# Fitting a Nanobody to a DUF4440 Domain Protein

The target is a DUF4440 domain-containing protein from Xanthomonadales, and the binder is a nanobody. Every structure and every verdict on binding here is computed by structure prediction, not measured.

Target sequence: MTTRAEILELERAFWQAMVDQQPTKAAALLPEKASMVSMYGVHHFSPAEYVAMAEQGTARVTGFSFSDEEVFFPIDDVAILTYKVRQNFEVDGKPQEMICFDSTTWAKRDGKWLAAAHTETPAQQGKPA

Starting nanobody: EVQLVESGGGLVQPGGSLRLSCAASGSDFVAFKVAWYRQAPGKGRELVAGIDPWGFIEYADSVKGRFTISRDNAKNTLYLQMNSLRPEDTAVYYCAFLVRDLDTGLETEYWGQGTLVTVSS

This is the structural model for those sequences.
Amino acid sequence: MTTRAEILELERAFWQAMVDQQPTKAAALLPEKASMVSMYGVHHFSPAEYVAMAEQGTARVTGFSFSDEEVFFPIDDVAILTYKVRQNFEVDGKPQEMICFDSTTWAKRDGKWLAAAHTETPAQQGKPA
Amino acid sequence: EVQLVESGGGLVQPGGSLRLSCAASGSDFVAFKVAWYRQAPGKGRELVAGIDPWGFIEYADSVKGRFTISRDNAKNTLYLQMNSLRPEDTAVYYCAFLVRDLDTGLETEYWGQGTLVTVSS
């Protein structure tokens, strides 16, 4: 049985690969079909599709900080992680910051944990006029 | 202010191809999501294809495998390659950019004026 600390380490490794601009390292943590649900829609992708999308996008994560992390295992080979993230990113080279509420479902297959599903919901971030 | 200039529409035979372009210009803006929509006569505006800031792409089911959205980030230009065109693809095509104004932080959706695509049998 995988500990809470291992799941958090995997989640941080994914985010760190994004910060390091190494989408192939992030994609190595994905199963053949992964999902992302966010304010931008519902998306399904393979590791190769993830890399292609990351290379085409105008946004780049530059930093992150997790808080309020919770991990539970509804069955032995499935971990659900929920957390709050302060993420720093750039869009077209211009810095932005967003606070989001995220979840990741990690599933173990063939002895390896893979990030099968991720959801991200921004906290209300509108700036005053 | 963001300005969107569309081009590439026209009359084409069924089975033909067209490439639409949308050039965005303006200062002090950040485009978070870019998309093509279309509106056929007497119908509502519908999503055709979109790219979010992370590069995730979505297509309407009716165009999957025939249309390809892409962007040139250096030129701030959005494209729609339309292949195997059908009469039901006849519509005014609009590009749309979701923009965060760097001065105010407000998110605004900007639209082009539209370009007509006619596929006649």
């Amino acid at each position: 049985m995988t500990t809470r600390a291992e799941i958090l380490e995997l989640e941080r490794a994914f985010w760190q690969a994004m910060v390091d601009q190494q989408p192939t390292k992030a994609a190595a943590l994905l199963p053949e079909k992964a999902s992302m649900v966010s304010m931008y829609g519902v998306h399904h992708f393979s590791p190769a599709e993830y890399v292609a999308m990351a290379e085409q996008g105008t946004a780049r994560v530059t930093g992150f900080s997790f808080s309020d992390e919770e991990v539970f295992f509804p069955i032995d080979d499935v971990a659900i992680l929920t957390y709050k993230v302060r993420q720093n990113f750039e869009v077209d080279g211009k810095p932005q910051e967003m606070i989001c509420f995220d979840s990741t479902t990690w599933a173990k297959r063939d002895g390896k944990w893979l990030a099968a599903a991720h959801t991200e919901t921004p906290a209300q971030q509108g700036k005053p006029a | 202010e963001v300005q969107l200039v569309e081009s590439g529409g026209g009359l084409v035979q069924p089975g033909g191809s067209l490439r639409l372009s949308c050039a965005a210009s303006g200062s002090d803006f950040v485009a978070f999501k870019v998309a093509w929509y279309r509106q056929a006569p007497g119908k509502g505006r519908e999503l055709v294809a979109g790219i979010d800031p992370w590069g995730f792409i979505e297509y309407a089911d009716s165009v999957k495998g025939r249309f390809t959205i892409s962007r040139d980030n250096a030129k701030n230009t959005l494209y729609l390659q339309m292949n195997s065109l059908r009469p039901e693809d006849t519509a005014v095509y609009y590009c749309a950019f979701l923009v965060r104004d760097l001065d105010t932080g407000l998110e605004t959706e900007y639209w082009g004026q539209g370009t007509l695509v006619t596929v006649s049998s």

How does the starting design sit? In the model, its first two CDR loops do most of the work. In CDR1, Val30 and Phe32 lie against the target's Val91, and Val30 also meets Lys94. In CDR2, Trp54 covers target Tyr40, Ala59, Arg60, Val61 and Phe89, while Phe56 fills a greasy patch formed by Met36, His43, Phe45 and Met53. Asp52 and Pro53 rest against Tyr40, and framework Asn73 hydrogen-bonds to the backbone of Gln56.

Each variant is compared with the working design, the best so far. Its mutations are kept only if it is superior.

## 1. Pro53 to Met, with Leu106 to Val

Problem: What happens when two loops change together? In CDR2, Pro53 touches target Tyr40 and shares backbone hydrogen bonds with Thr58 and Ala59. In CDR3, Leu106 has no steady target contact.

Solution: The variant is far superior by the score and becomes the working design. Met53 keeps the backbone bonds and Tyr40, and adds Ala59 and Phe89; Val106 still contacts nothing steadily. Trp54 loses Tyr40. Methionine's longer, flexible, greasy side chain probably helps, but the two mutations are not separated, so neither can claim the gain.

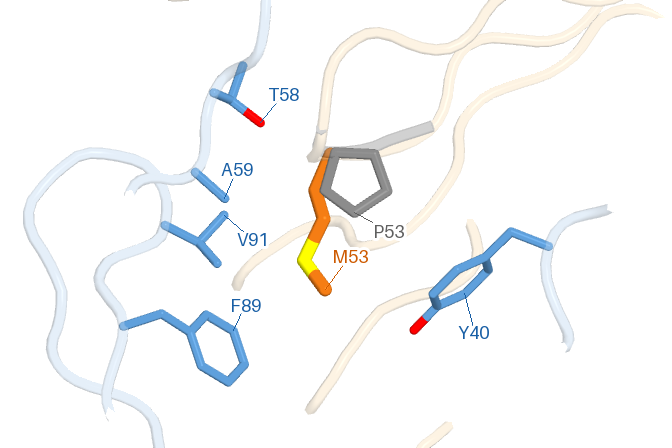
Pro53 to Met beside target Tyr40, Thr58, Ala59, Phe89 and Val91, with the old side chain gray, the new one orange and the target's residues blue. Here and below, any dashes link polar atoms that lie close in one sampled model; the text counts only contacts that most of the models share.

## 2. Phe56 to Pro

Problem: Does the greasy patch need an aromatic ring? Phe56, in CDR2, lies against target Met36, His43, Phe45 and Met53. Proline is smaller and has no aromatic ring.

Solution: By the score, this variant is far inferior, and the working design stands. The model no longer places the binder with confidence, so the new contacts cannot be read. A likely reason is the loss of the ring's broad hydrophobic surface.

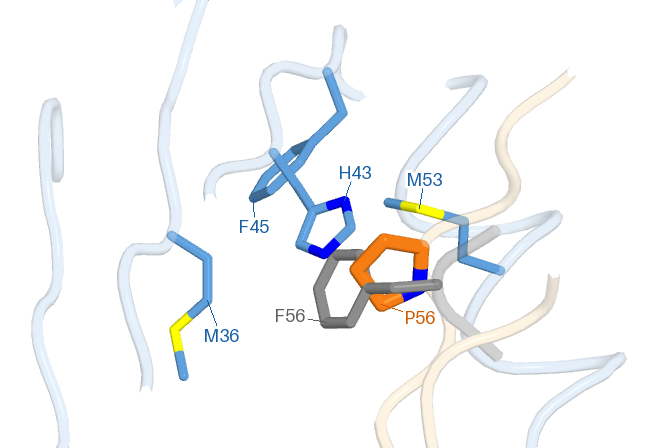
Phe56 to Pro, with target Met36, His43, Phe45 and Met53.

## 3. Glu107 to Asp

Problem: Can shortening an acid matter where there is no steady contact to begin with? Glu107 sits in CDR3, and the mutation keeps its negative charge while removing one carbon.

Solution: It can, in the prediction: the variant is superior by the score, and Asp107 joins the working design. The only new contact is a faint one with target Gln125, too little to explain the result.

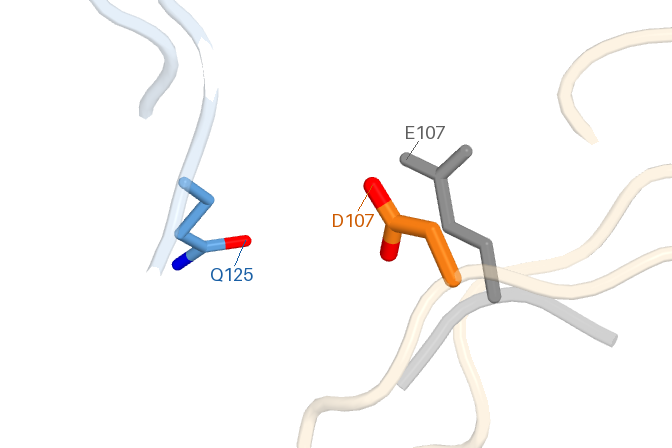
Glu107 to Asp, with target Gln125.

## 4. Phe56 to Lys

Problem: Could a long, charged chain serve in place of Phe56? The phenylalanine still occupies the patch of target Met36, His43, Phe45 and Met53.

Solution: The score puts this variant far behind; it is inferior, and Phe56 stays. Lys56 reaches His43 and Met53 but loses Met36 and Phe45. Elsewhere Phe32 loses Met98 and Trp54 loses Gln87, while binder Asp28 gains a salt bridge with Lys94. A positive charge is probably poorly suited to so greasy a patch.

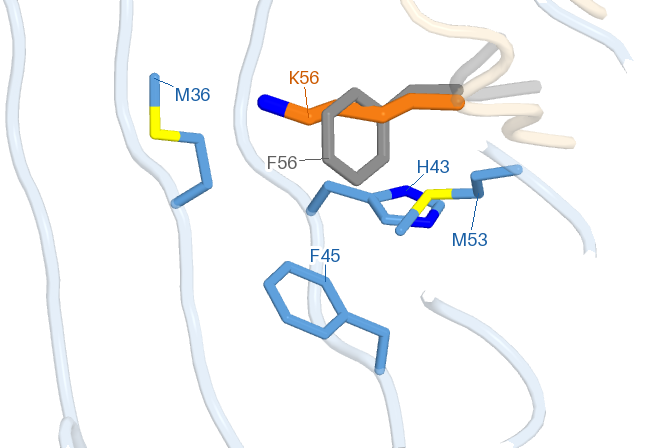
Phe56 to Lys, with target Met36, His43, Phe45 and Met53.

## 5. Phe32 to Leu

Problem: Is a hydrophobic side chain enough at position 32, or must it be aromatic? In the working design, Phe32 of CDR1 contacts target Tyr40, Phe89 and Met98.

Solution: Far inferior by the score, the variant is dropped. Leu32 only grazes Tyr40 and misses the other two. Val30 also loses Gln96, Trp54 loses Gln87, and Leu98 loses Tyr40. Leucine is smaller and lacks the flat ring, which may leave this surface poorly covered.

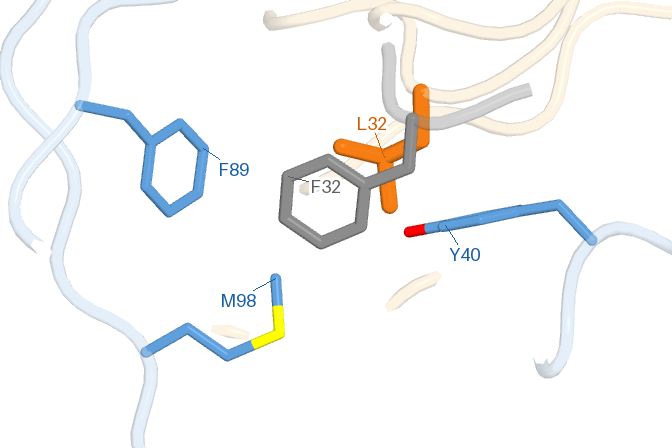
Phe32 to Leu, with target Tyr40, Phe89 and Met98.

## 6. Lys33 to Ile

Problem: What does Lys33 contribute? This CDR1 residue lies along target Tyr40 and its side chain hydrogen-bonds to that residue's backbone. Isoleucine can offer only the greasy part.

Solution: The working design remains, since the variant is far inferior by the score. Ile33 still rests on Tyr40, but the hydrogen bond is gone. Trp54 loses Gln87 and Leu98 loses Tyr40, although Asp28 gains a salt bridge with Lys94. The missing polar bond is a plausible cause.

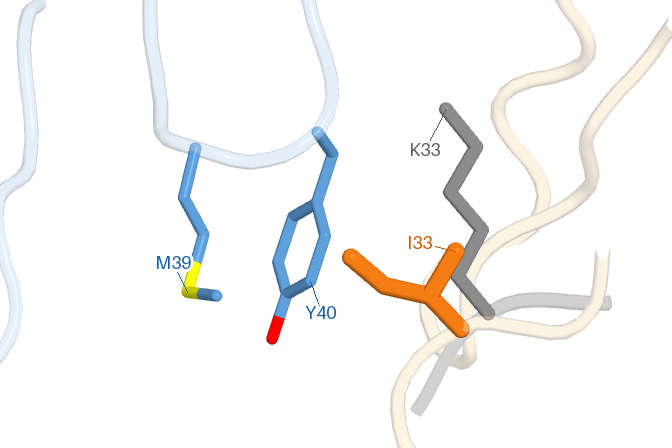
Lys33 to Ile, with target Met39 and Tyr40.

## 7. Phe29 to Leu

Problem: Can a residue at the edge of the interface matter? Phe29, in CDR1, makes just a glancing contact with target Lys94.

Solution: It seems so: by the score the variant is far inferior, and Phe29 is retained. Leu29 has no steady contact. Val30 loses Lys94 and Gln96, and Leu98 loses Tyr40; in return, the backbone of Arg71 hydrogen-bonds to Gln56, and Leu102 meets Gln96. Perhaps the bulky ring supports the loop from within, though the contacts do not prove it.

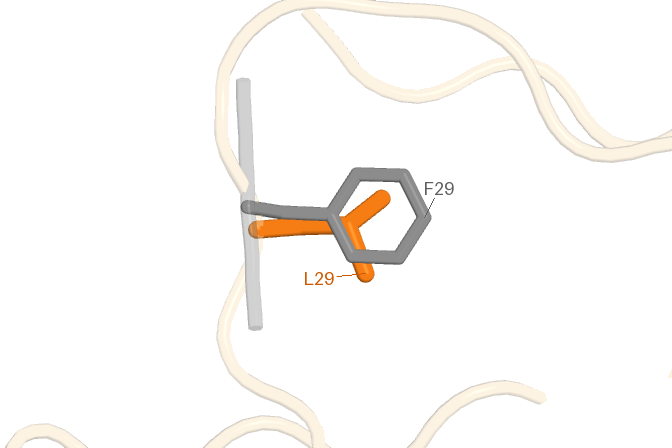
Phe29 to Leu, with the old binder laid onto the new pose; no target residue is close enough to be drawn.

## 8. Phe32 to Ile

Problem: Would a branched side chain do at position 32? Phe32 is still in contact with target Tyr40, Phe89 and Met98.

Solution: This variant, too, is far inferior by the score, so nothing changes. Ile32 has only a slight contact with Tyr40. Val30 loses Gln96, and Lys33 loses Tyr40 altogether, while Met53 gains Val91, Trp54 gains Tyr40 and Asp28 pairs with Lys94. As with leucine, the lost aromatic surface is the likely reason.

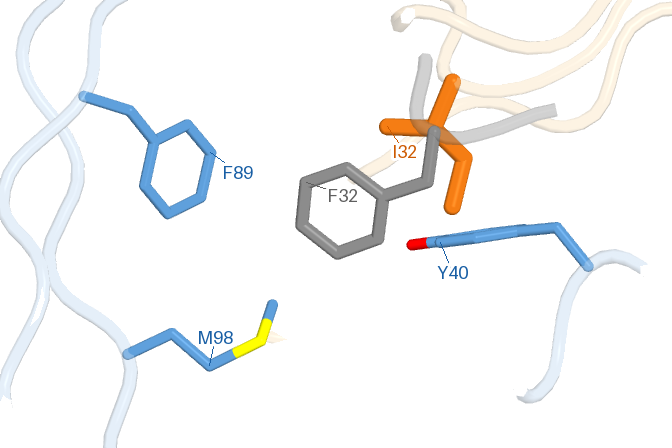
Phe32 to Ile, with target Tyr40, Phe89 and Met98.

## 9. Gly55 to Ile

Problem: Is there room for a side chain at the tip of CDR2? Gly55 has none, and it lightly touches the target's Met53, Gln56 and Gly57.

Solution: The variant is, by the score, far inferior to the working design, which is kept. No trustworthy placement emerges, so its contacts are unknown. Bulky isoleucine probably crowds a tight spot.

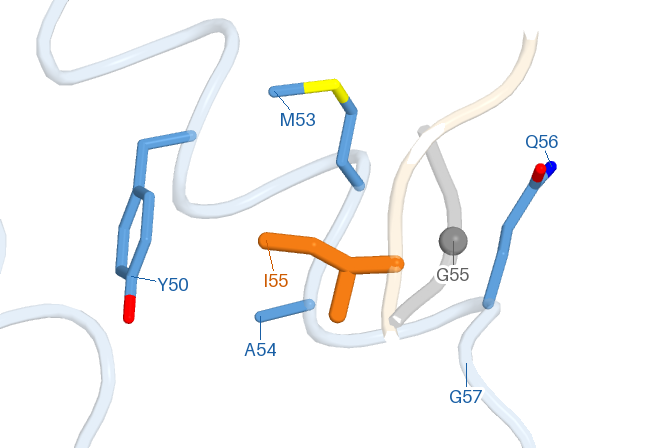
Gly55 to Ile, with target Tyr50, Met53, Ala54, Gln56 and Gly57.

## 10. Arg100 to Tyr

Problem: Can an aromatic residue replace the arginine of CDR3? The side chain of Arg100 hydrogen-bonds to target Gln96 and to the backbone of Glu97.

Solution: Not by this prediction: the variant is far inferior by the score and is set aside. Tyr100 turns up against Lys127 instead, and both hydrogen bonds vanish. Phe32 loses Phe89 and Met98, and Lys33 loses its bond to Tyr40. Losing arginine's polar, charged group is a reasonable explanation.

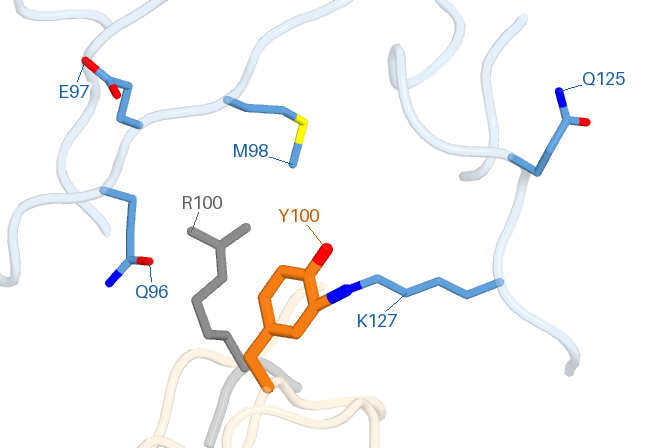
Arg100 to Tyr, with target Gln96, Glu97, Met98, Gln125 and Lys127.

## 11. Met53 to His

Problem: Does position 53 tolerate a more polar ring? The binder's Met53 contacts target Tyr40, Ala59 and Phe89, with backbone bonds to Thr58 and Ala59.

Solution: The variant is far inferior by the score, and Met53 stays. Yet His53 keeps all those contacts and adds Val91. Phe32 also gains Val91 and Asp28 pairs with Lys94; only Trp54's contact with Gln87 is lost. The contacts do not explain the drop, though histidine's polarity may suit these greasy neighbors less well.

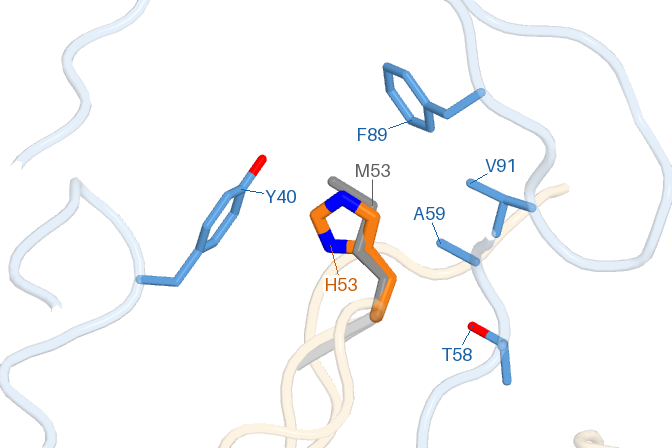
Met53 to His, with target Tyr40, Thr58, Ala59, Phe89 and Val91.

## 12. Val30 to Phe

Problem: Would a larger side chain cover more at position 30? Val30, in CDR1, sits against target Val91, Lys94 and Gln96.

Solution: The larger residue makes the variant far inferior by the score, and valine is kept. The model gives no dependable pose to inspect. Phenylalanine may simply be too big for the space valine fills.

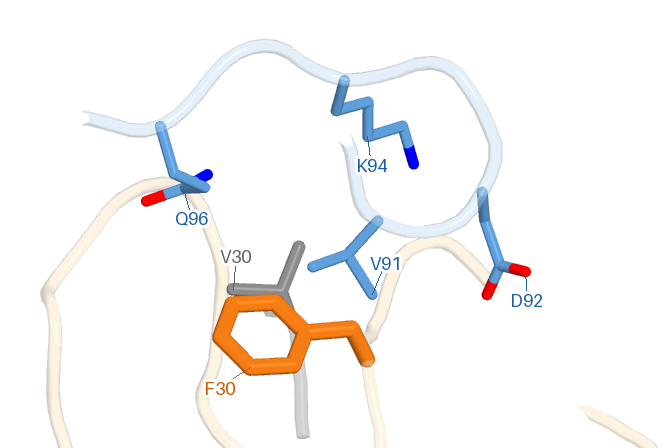
Val30 to Phe, with target Val91, Asp92, Lys94 and Gln96.

## 13. Arg100 to His

Problem: If tyrosine is one test of position 100, what of histidine, which is polar but shorter? Arg100 still holds Gln96 and the backbone of Glu97.

Solution: Once more the variant is far inferior by the score, and the arginine remains. His100 finds no steady contact. Phe32 loses Phe89 and Met98, and Trp54 loses Gln87, against one gain, Asp28 with Lys94. Histidine is probably too short to make arginine's hydrogen bonds.

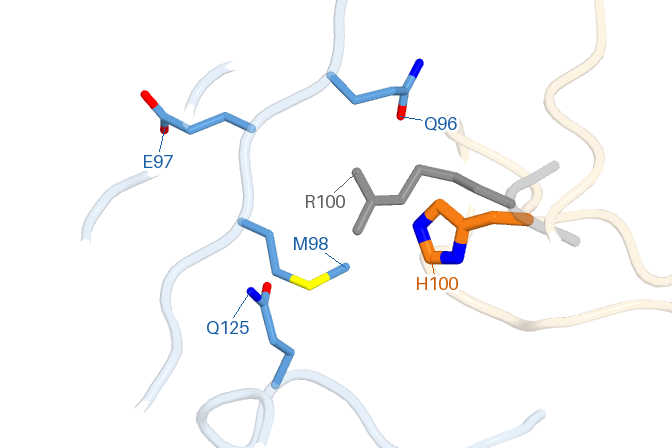
Arg100 to His, with target Gln96, Glu97, Met98 and Gln125.

## 14. Ala31 to Lys

Problem: Can a small CDR1 residue give way to a charged one? Ala31 only brushes target Thr58 and Val91, and the acidic Asp92 lies nearby.

Solution: The variant is superior by the score, and Lys31 enters the working design. Its side chain forms a salt bridge with Asp92, and its backbone hydrogen-bonds to the same residue. Val30 also reaches Asp92, Met53 gains Val91 and Trp54 gains Tyr40. Opposite charges meeting is the likely benefit.

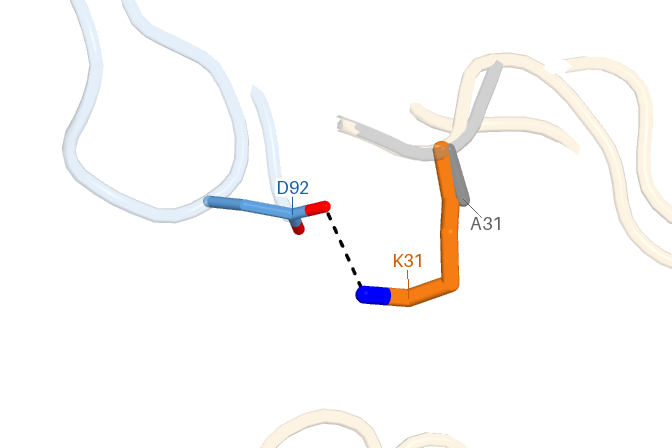
Ala31 to Lys, with target Asp92.

## 15. Lys33 to Val

Problem: Does a smaller greasy residue fare differently from isoleucine at position 33? Lys33 still touches Tyr40 and bonds to its backbone.

Solution: The variant is inferior by the score, so Lys33 is kept. Val33 still meets Tyr40 but cannot make the hydrogen bond, which may be the cause. Met53 also loses Tyr40, and Asp107 loses a hydrogen bond to Gln125.

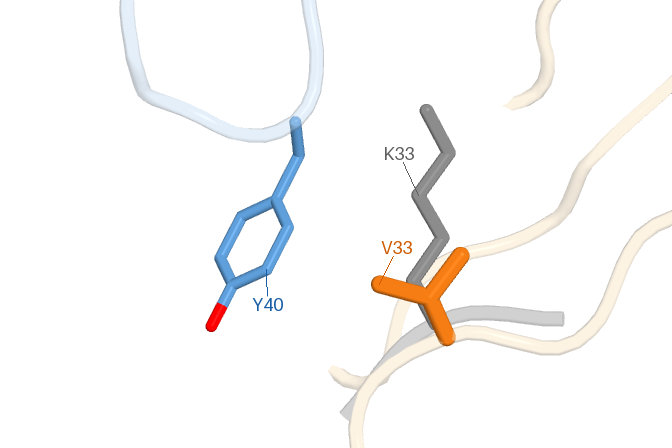
Lys33 to Val, with target Tyr40.

## The best design and what the target wants

The best design is the one carrying Lys31, Met53, Val106 and Asp107, and it is far superior to the start by the score.

Final nanobody: EVQLVESGGGLVQPGGSLRLSCAASGSDFVKFKVAWYRQAPGKGRELVAGIDMWGFIEYADSVKGRFTISRDNAKNTLYLQMNSLRPEDTAVYYCAFLVRDLDTGVDTEYWGQGTLVTVSS

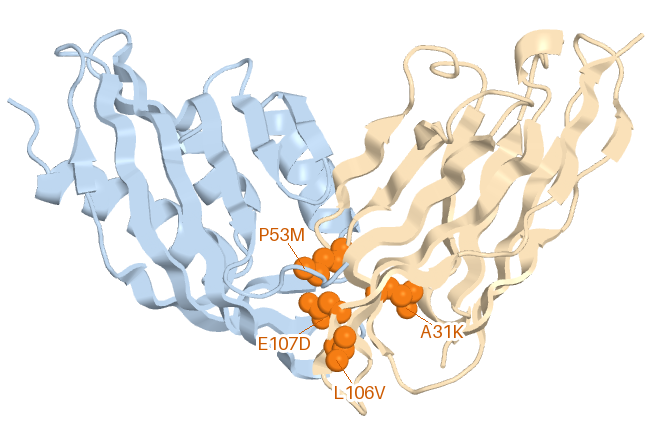
The whole final complex, target pale blue and binder pale orange, with side chains that differ from the start as orange spheres.

What does this target want from a binder? The predictions favor aromatic phenylalanine at 32, facing Tyr40, Phe89 and Met98, and at 56, in the patch of Met36, His43, Phe45 and Met53. Leucine and isoleucine fall short at 32, as do proline and lysine at 56.

They favor polar, positively charged chains at three places: Lys31 for Asp92, Lys33 for the backbone of Tyr40, and Arg100 for Gln96 and the backbone of Glu97. Greasy replacements at 33 and either tyrosine or histidine at 100 are best avoided.

Size matters too. Valine is preferred to phenylalanine at 30, and glycine to isoleucine at 55. Phe29 is worth keeping despite its slight contact. Met53 is favored over histidine, but its advantage over proline is less certain because Val106 arrived with it. Asp107 is preferred to glutamate for reasons the contacts leave open. Trp54 spans much of the site, but no variant tests it.